# Reading a minibinder interface on a DinB-like protein

A tryptophan stands on a helix of the target, a DinB-like domain-containing protein, beside a cluster of histidines. A 63-residue minibinder lays its second and third helices across this site. All structures and outcomes here are computed predictions, and none has been tested experimentally.

Target sequence: MNAADLALLLQEANSAPWESVQSALDMVDGATHPRIGWLTTHLTQTKRGYWAAIAGATGDLPPPDDAGLRRLMGWEVEQTRQLSPEQLSTELTYSEQTMTVAELLRLNARHSVWHAGQLAALAGRVRSA

Starting binder: SNLTDEEAIAELTRKLDYLDAKGASMTAMDFAVMNFADSVGASPELGHRLWEVFMDVLDRRAQ

A model of the two together, with the target as the first chain:
Amino acid sequence: MNAADLALLLQEANSAPWESVQSALDMVDGATHPRIGWLTTHLTQTKRGYWAAIAGATGDLPPPDDAGLRRLMGWEVEQTRQLSPEQLSTELTYSEQTMTVAELLRLNARHSVWHAGQLAALAGRVRSA
Amino acid sequence: SNLTDEEAIAELTRKLDYLDAKGASMTAMDFAVMNFADSVGASPELGHRLWEVFMDVLDRRAQ
Repeated sequence: MNAADLALLLQEANSAPWESVQSALDMVDGATHPRIGWLTTHLTQTKRGYWAAIAGATGDLPPPDDAGLRRLMGWEVEQTRQLSPEQLSTELTYSEQTMTVAELLRLNARHSVWHAGQLAALAGRVRSA
Repeated sequence: SNLTDEEAIAELTRKLDYLDAKGASMTAMDFAVMNFADSVGASPELGHRLWEVFMDVLDRRAQ
């Protein structure tokens, strides 16, 4: 996958009108449940971890220190779009595994949709209360 | 996979207890849950139950 394809994949995982992190956050908006906070914090910290590994491999700047999840989701799509073929094929170590930057970005999209599903499941419970 | 939902939950519980006992990181266990759910073709409902198994492990670690 080239940079444009990966950016689109990540944009869809983050922000598609259906079955995305943003759509799931909208479903739980205003609700109180400790696992909503856990999921948003976890997604933020995990995405920051991916970009710390990418920055180490490419020499690019890490995300802004003060970006929350929604700002980070927009920022990372734009950064992904700008990656060169050489940067995408660069190897890095993440969680004791060797992979390319491109493979880590695909993992980012998978992990985002996985937890969007968890948020959506919680929305069914909190709305019924 | 040909596991029932209850068999899948039991297998993931065993796998996470093993990883936890070996001192696996939260990150390693997080991806193990996601990859396990994929490997068994979990429905969204089963996926959520599997995620709750992982949350129980994290709650025990925090004690």

Each trial makes one mutation in the parent, the best binder so far, and is judged against it.

## Trial 1: D38N

Binder D38, on helix 2, forms a salt bridge with target R110. What happens when a neutral amide replaces the acid?

Result: D38N scores below the parent. N38 only grazes R110. Asparagine has nearly the shape of aspartate, so the missing charge is the likely cause.

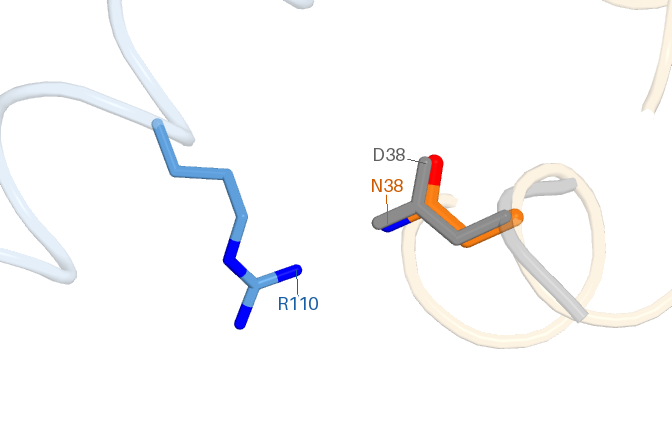
D38N beside target R110, with the old side chain gray, the new one orange and the target blue. Throughout, dashed lines are the polar contacts of just the one model drawn; the text goes by what most predictions agree on, which may be fewer bonds.

## Trial 2: F54T

On helix 3, binder F54 makes only slight contact with target W38. How does a small, polar threonine fare here?

Result: The mutation is predicted to be very harmful, and the binder cannot be placed reliably. So light a contact hardly explains this. The ring may support the binder's own fold, and threonine, branched close to the backbone, tends to suit helices poorly.

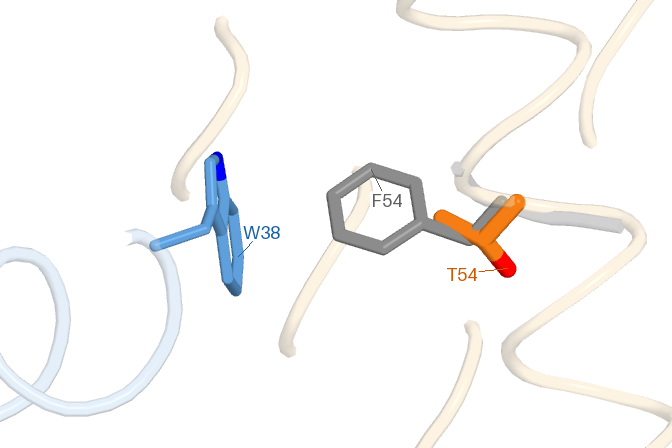
F54T laid onto the parent's pose, with target W38.

## Trial 3: V33T

Binder V33, on helix 2, rests against target W114. What comes of trading one of its methyl groups for a hydroxyl?

Result: V33T is predicted to boost binding and is carried forward. T33 still lies against W114, so the contacts do not explain the gain. Perhaps a similar shape with more polarity suits a partly exposed position.

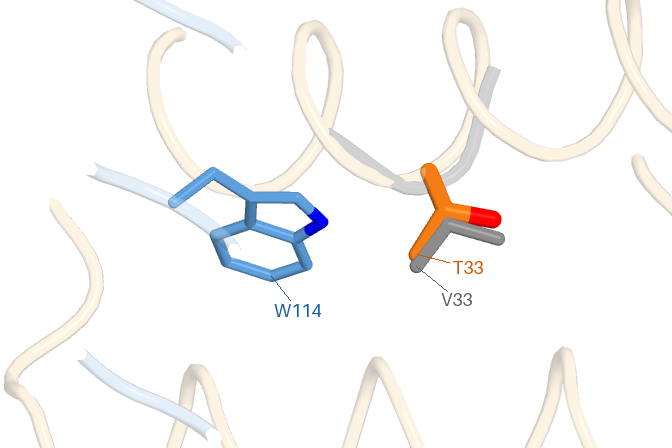
V33T next to target W114.

## Trial 4: D30E

Binder D30, on helix 2, hydrogen-bonds to target H42, H111 and H115. Glutamate keeps the charge and adds a methylene. Does length matter?

Result: D30E is far inferior by the score. No dependable bound arrangement emerges. Hydrogen bonds are sensitive to distance and angle, and the longer acid probably cannot meet the histidines as aspartate does.

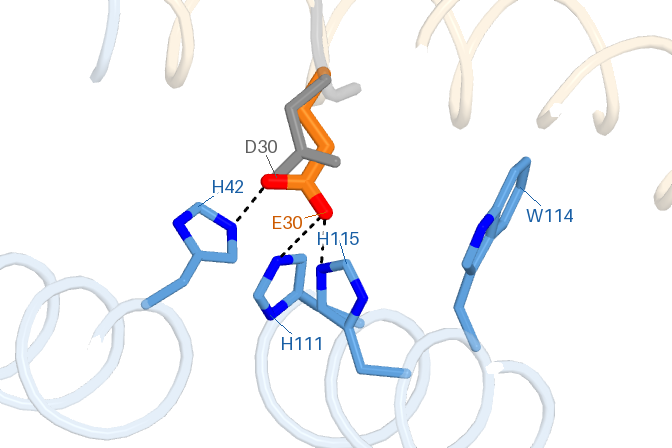
D30E among target H42, H111, W114 and H115.

## Trial 5: M34E

Binder M34, a turn further along helix 2, nestles against target R110, H111 and W114. What does an acid do this close to an arginine?

Result: M34E is predicted to diminish binding sharply, leaving the binder's placement uncertain. Methionine offers a flexible, nonpolar surface, and burying a charge in its place probably costs more than the arginine can repay.

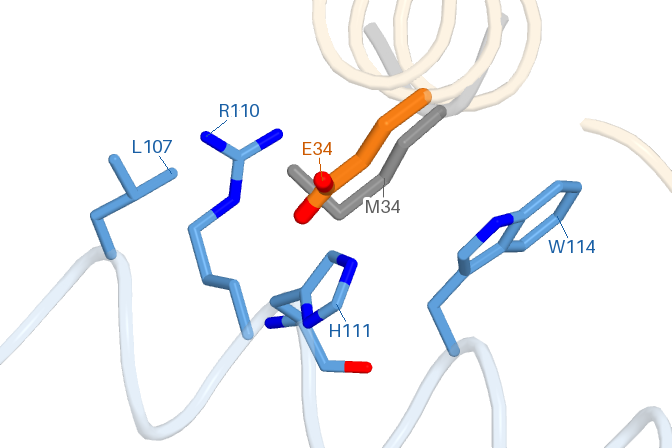
M34E overlaid on the parent's pose, with target L107, R110, H111 and W114.

## Trial 6: D30L

Binder D30 points its carboxylate at target H42, H111 and H115. Leucine branches at the same carbon but is nonpolar. How does it compare?

Result: The variant scores far below the parent and has no trustworthy docked position. Leucine's side chain cannot form hydrogen bonds, which suggests that a similar outline is not enough for the histidines.

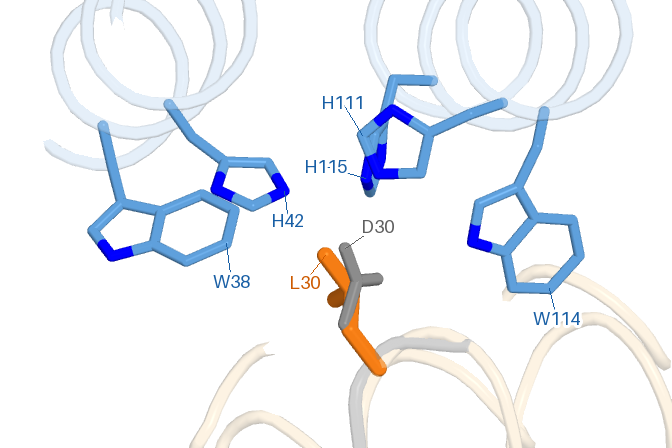
D30L set onto the parent's pose, with target W38, H42, H111, W114 and H115.

## Trial 7: M55L

Binder M55, on helix 3, lies against target R35 and W38. What follows from exchanging one hydrophobic side chain for another?

Result: M55L is predicted to be strongly harmful, and the complex is no longer modelled with confidence. Unbranched methionine may bend to fit a surface that the stubbier, forked leucine cannot follow.

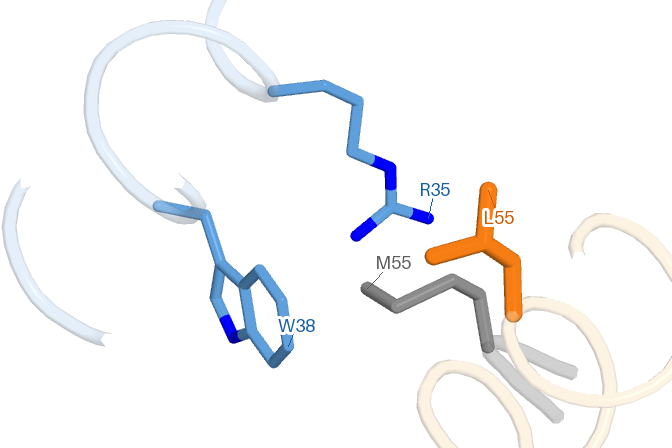
M55L beside target R35 and W38.

## Trial 8: D38F

Binder D38 pairs with the charge of target R110, not far from target W114. How does an aromatic ring serve here?

Result: By the score, D38F is inferior. F38 settles against R110 and W114, but the salt bridge is gone. Binder T27, T33 and N35 also lose their respective contacts with target Y94, W114 and R110. The new packing apparently fails to cover these losses.

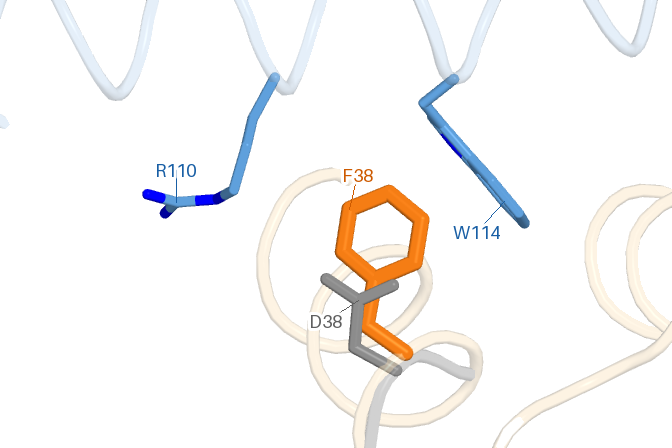
D38F with target R110 and W114.

## Trial 9: D30V

Binder D30 is the hydrogen-bond partner of target H42, H111 and H115. What does compact, nonpolar valine do in its place?

Result: D30V is predicted to diminish binding greatly, with no reliable placement on the target. Taken with glutamate and leucine, it suggests that this position needs both the polar tip and the short reach of aspartate.

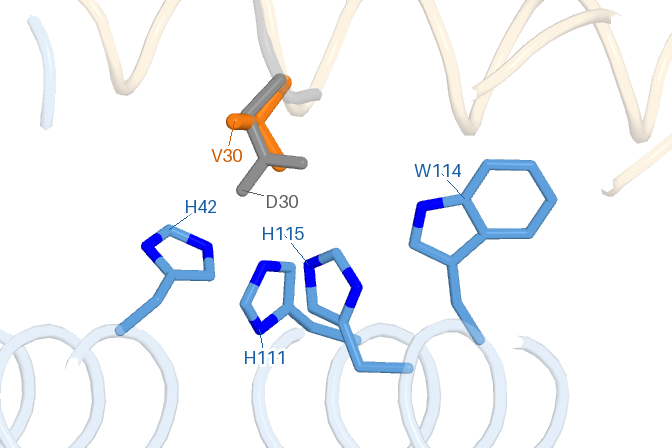
D30V superimposed on the parent's pose, with target H42, H111, W114 and H115.

## Trial 10: G47L

Binder G47, on helix 3, just brushes target W114 and Q118. What happens when it gains a leucine side chain?

Result: G47L scores far below the parent, and how it would sit on the target is unclear. Sparse contact need not mean spare room: glycine may allow a close approach of helices that leucine obstructs.

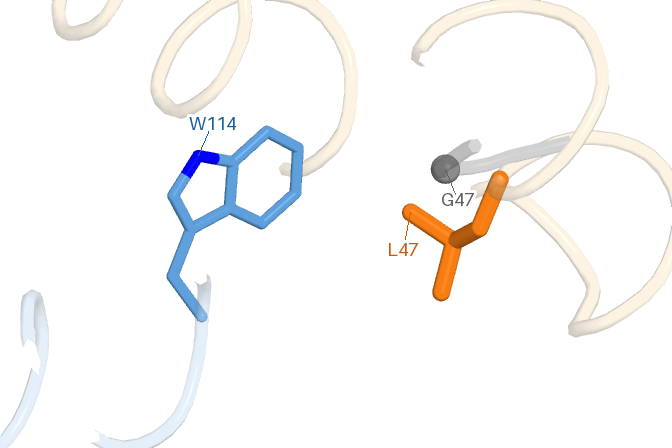
G47L near target W114.

## Trial 11: F31I

Binder F31, on helix 2, presses against target Y50, Y94, L107 and H111. What is the effect of a smaller, aliphatic isoleucine?

Result: F31I is superior by the score and joins V33T in the parent. I31 keeps only the contact with Y94, and binder T33 loses its packing with target W114. The contacts do not account for the gain, though the ring may have been a crowded fit.

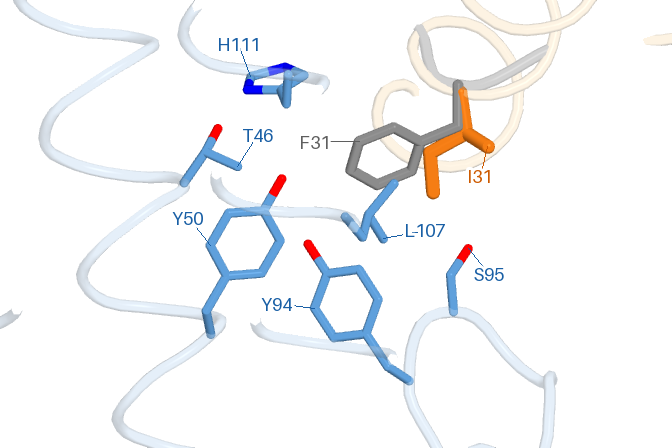
F31I among target T46, Y50, Y94, S95, L107 and H111.

## Trial 12: A37S

Binder A37, on helix 2, sets its methyl group against target W114. Does adding a hydroxyl make a difference?

Result: This small change is predicted to be very harmful. S37 still meets W114, while binder H48 gains contact with target R125 and binder I31 parts from target Y94. A hydroxyl may be poorly satisfied against the ring, and serine also favors helices less than alanine does.

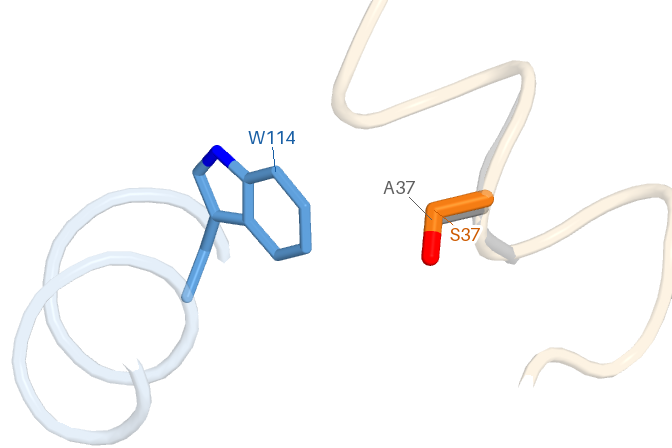
A37S beside target W114.

## Trial 13: H48F

In the parent, binder H48 on helix 3 hydrogen-bonds to target Q118 and touches target A121 and L122. How does a nonpolar ring compare?

Result: H48F is predicted to be helpful and is kept. F48 lies against target Q118, A121, L122 and R125. The hydrogen bond goes, as does the salt bridge from binder E52 to R125, so fuller coverage of this largely nonpolar patch seems to outweigh both.

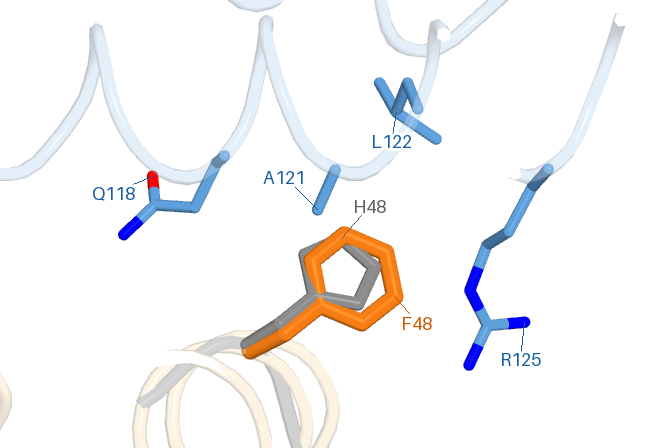
H48F with target Q118, A121, L122 and R125.

## Trial 14: F48I

Binder F48 now spans target Q118, A121, L122 and R125. What changes with isoleucine, also hydrophobic but smaller?

Result: F48I scores below the parent. I48 holds on to Q118 and A121 but no longer reaches L122 or R125. The patch appears to reward breadth as well as nonpolar character.

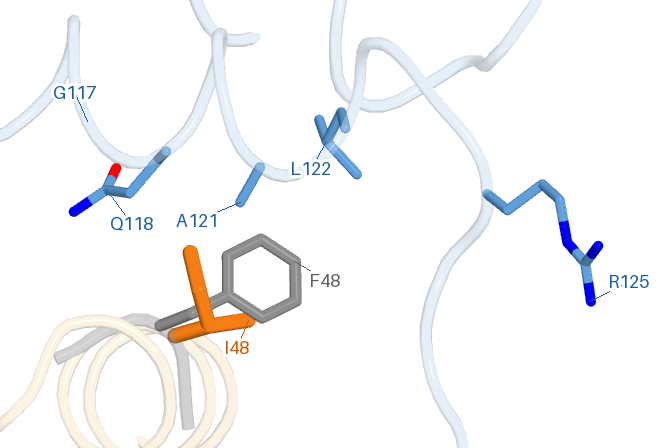
F48I with target G117, Q118, A121, L122 and R125.

## Trial 15: M26Q

Binder M26, on helix 2, leans on target H42. How does glutamine, similar in length but polar, behave here?

Result: M26Q is predicted to be harmless, scoring about level with the parent, and is not carried forward. Q26 only skims target W38 and H42, which suggests that the methionine's packing contributes little.

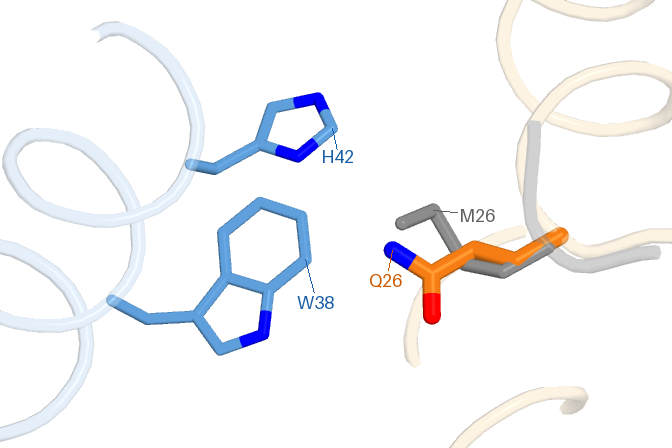
M26Q near target W38 and H42.

## Trial 16: M34E

Binder M34 still sits against target R110, H111 and W114, but the parent has since gained F31I/H48F. How does glutamate fare in this setting?

Result: M34E is again far inferior by the score. This time E34 is modelled against R110 and W114, with a salt bridge to R110 but without the packing on H111. Binder D30 loses its hydrogen bond to target H115, and binder W51 its contact with W114. The new charge pair seems a poor trade for the disturbance around it.

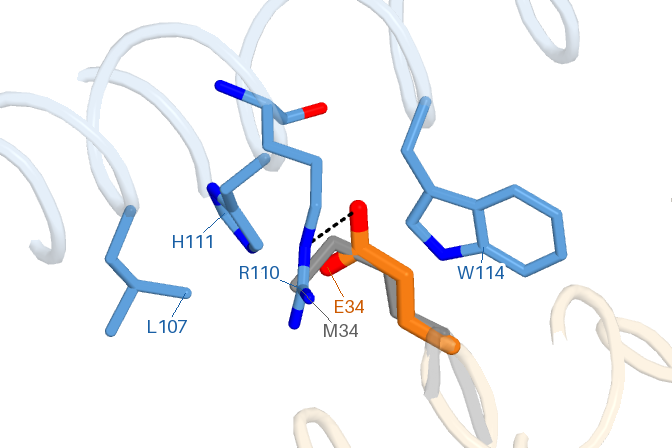
M34E among target L107, R110, H111 and W114.

## Trial 17: D38E

In the current parent, binder D38 scarcely reaches target R110. What does a longer acid do?

Result: D38E scores about the same as the parent, which is retained. E38 forms a salt bridge with R110, yet brings no clear gain. Since asparagine and phenylalanine both score below their parents, negative charge here may matter more than the exact contact.

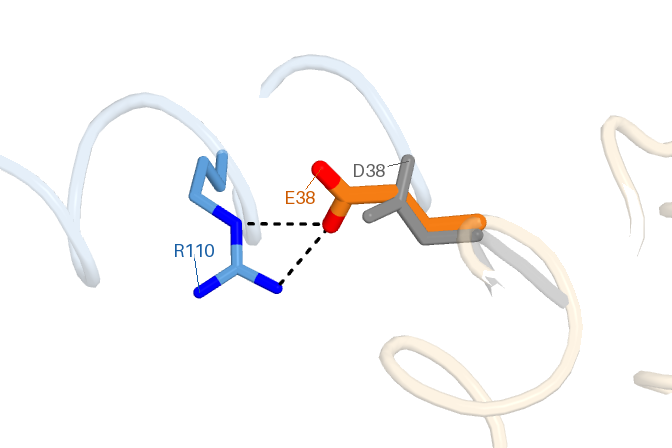
D38E beside target R110.

## The best design

The best design carries F31I/V33T/H48F. It scores far above the start, and its interface is predicted with confidence.

Final binder: SNLTDEEAIAELTRKLDYLDAKGASMTAMDIATMNFADSVGASPELGFRLWEVFMDVLDRRAQ

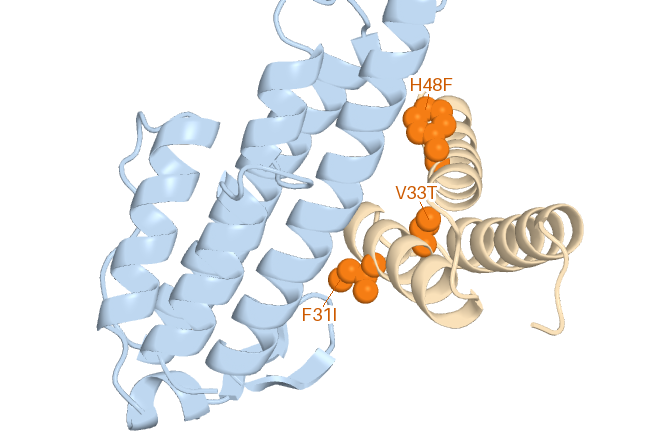
The whole final complex, with the target pale blue, the binder pale orange and the side chains of F31I/V33T/H48F as orange spheres.

## What this target wants from a binder

On binder helix 2, the predictions favor aspartate at 30 to hydrogen-bond with target H42, H111 and H115, methionine at 34 against target R110, H111 and W114, and alanine at 37 against that same tryptophan. Either acid serves at 38. Isoleucine at 31 and threonine at 33 are preferred, although neither is a main contact in the final model, and position 26 accepts methionine or glutamine.

On binder helix 3, they favor a broad nonpolar ring at 48 over target Q118, A121, L122 and R125, glycine at 47, and F54 and M55 against target W38. Binder W51 and L58 also lie against W38. Binder T27, N35 and D59 meet target Y94, R110 and R35, respectively, but like W51 and L58 they are untested by mutation.

The predictions disfavor a longer or nonpolar side chain at binder position 30, an acid at 34, a hydroxyl at 37, loss of charge at 38 and bulk at 47. They also argue against giving up the rings at 48 and 54 or putting leucine at 55. A similar side chain is not always a safe substitute here, and a new contact has to be weighed against whatever it displaces.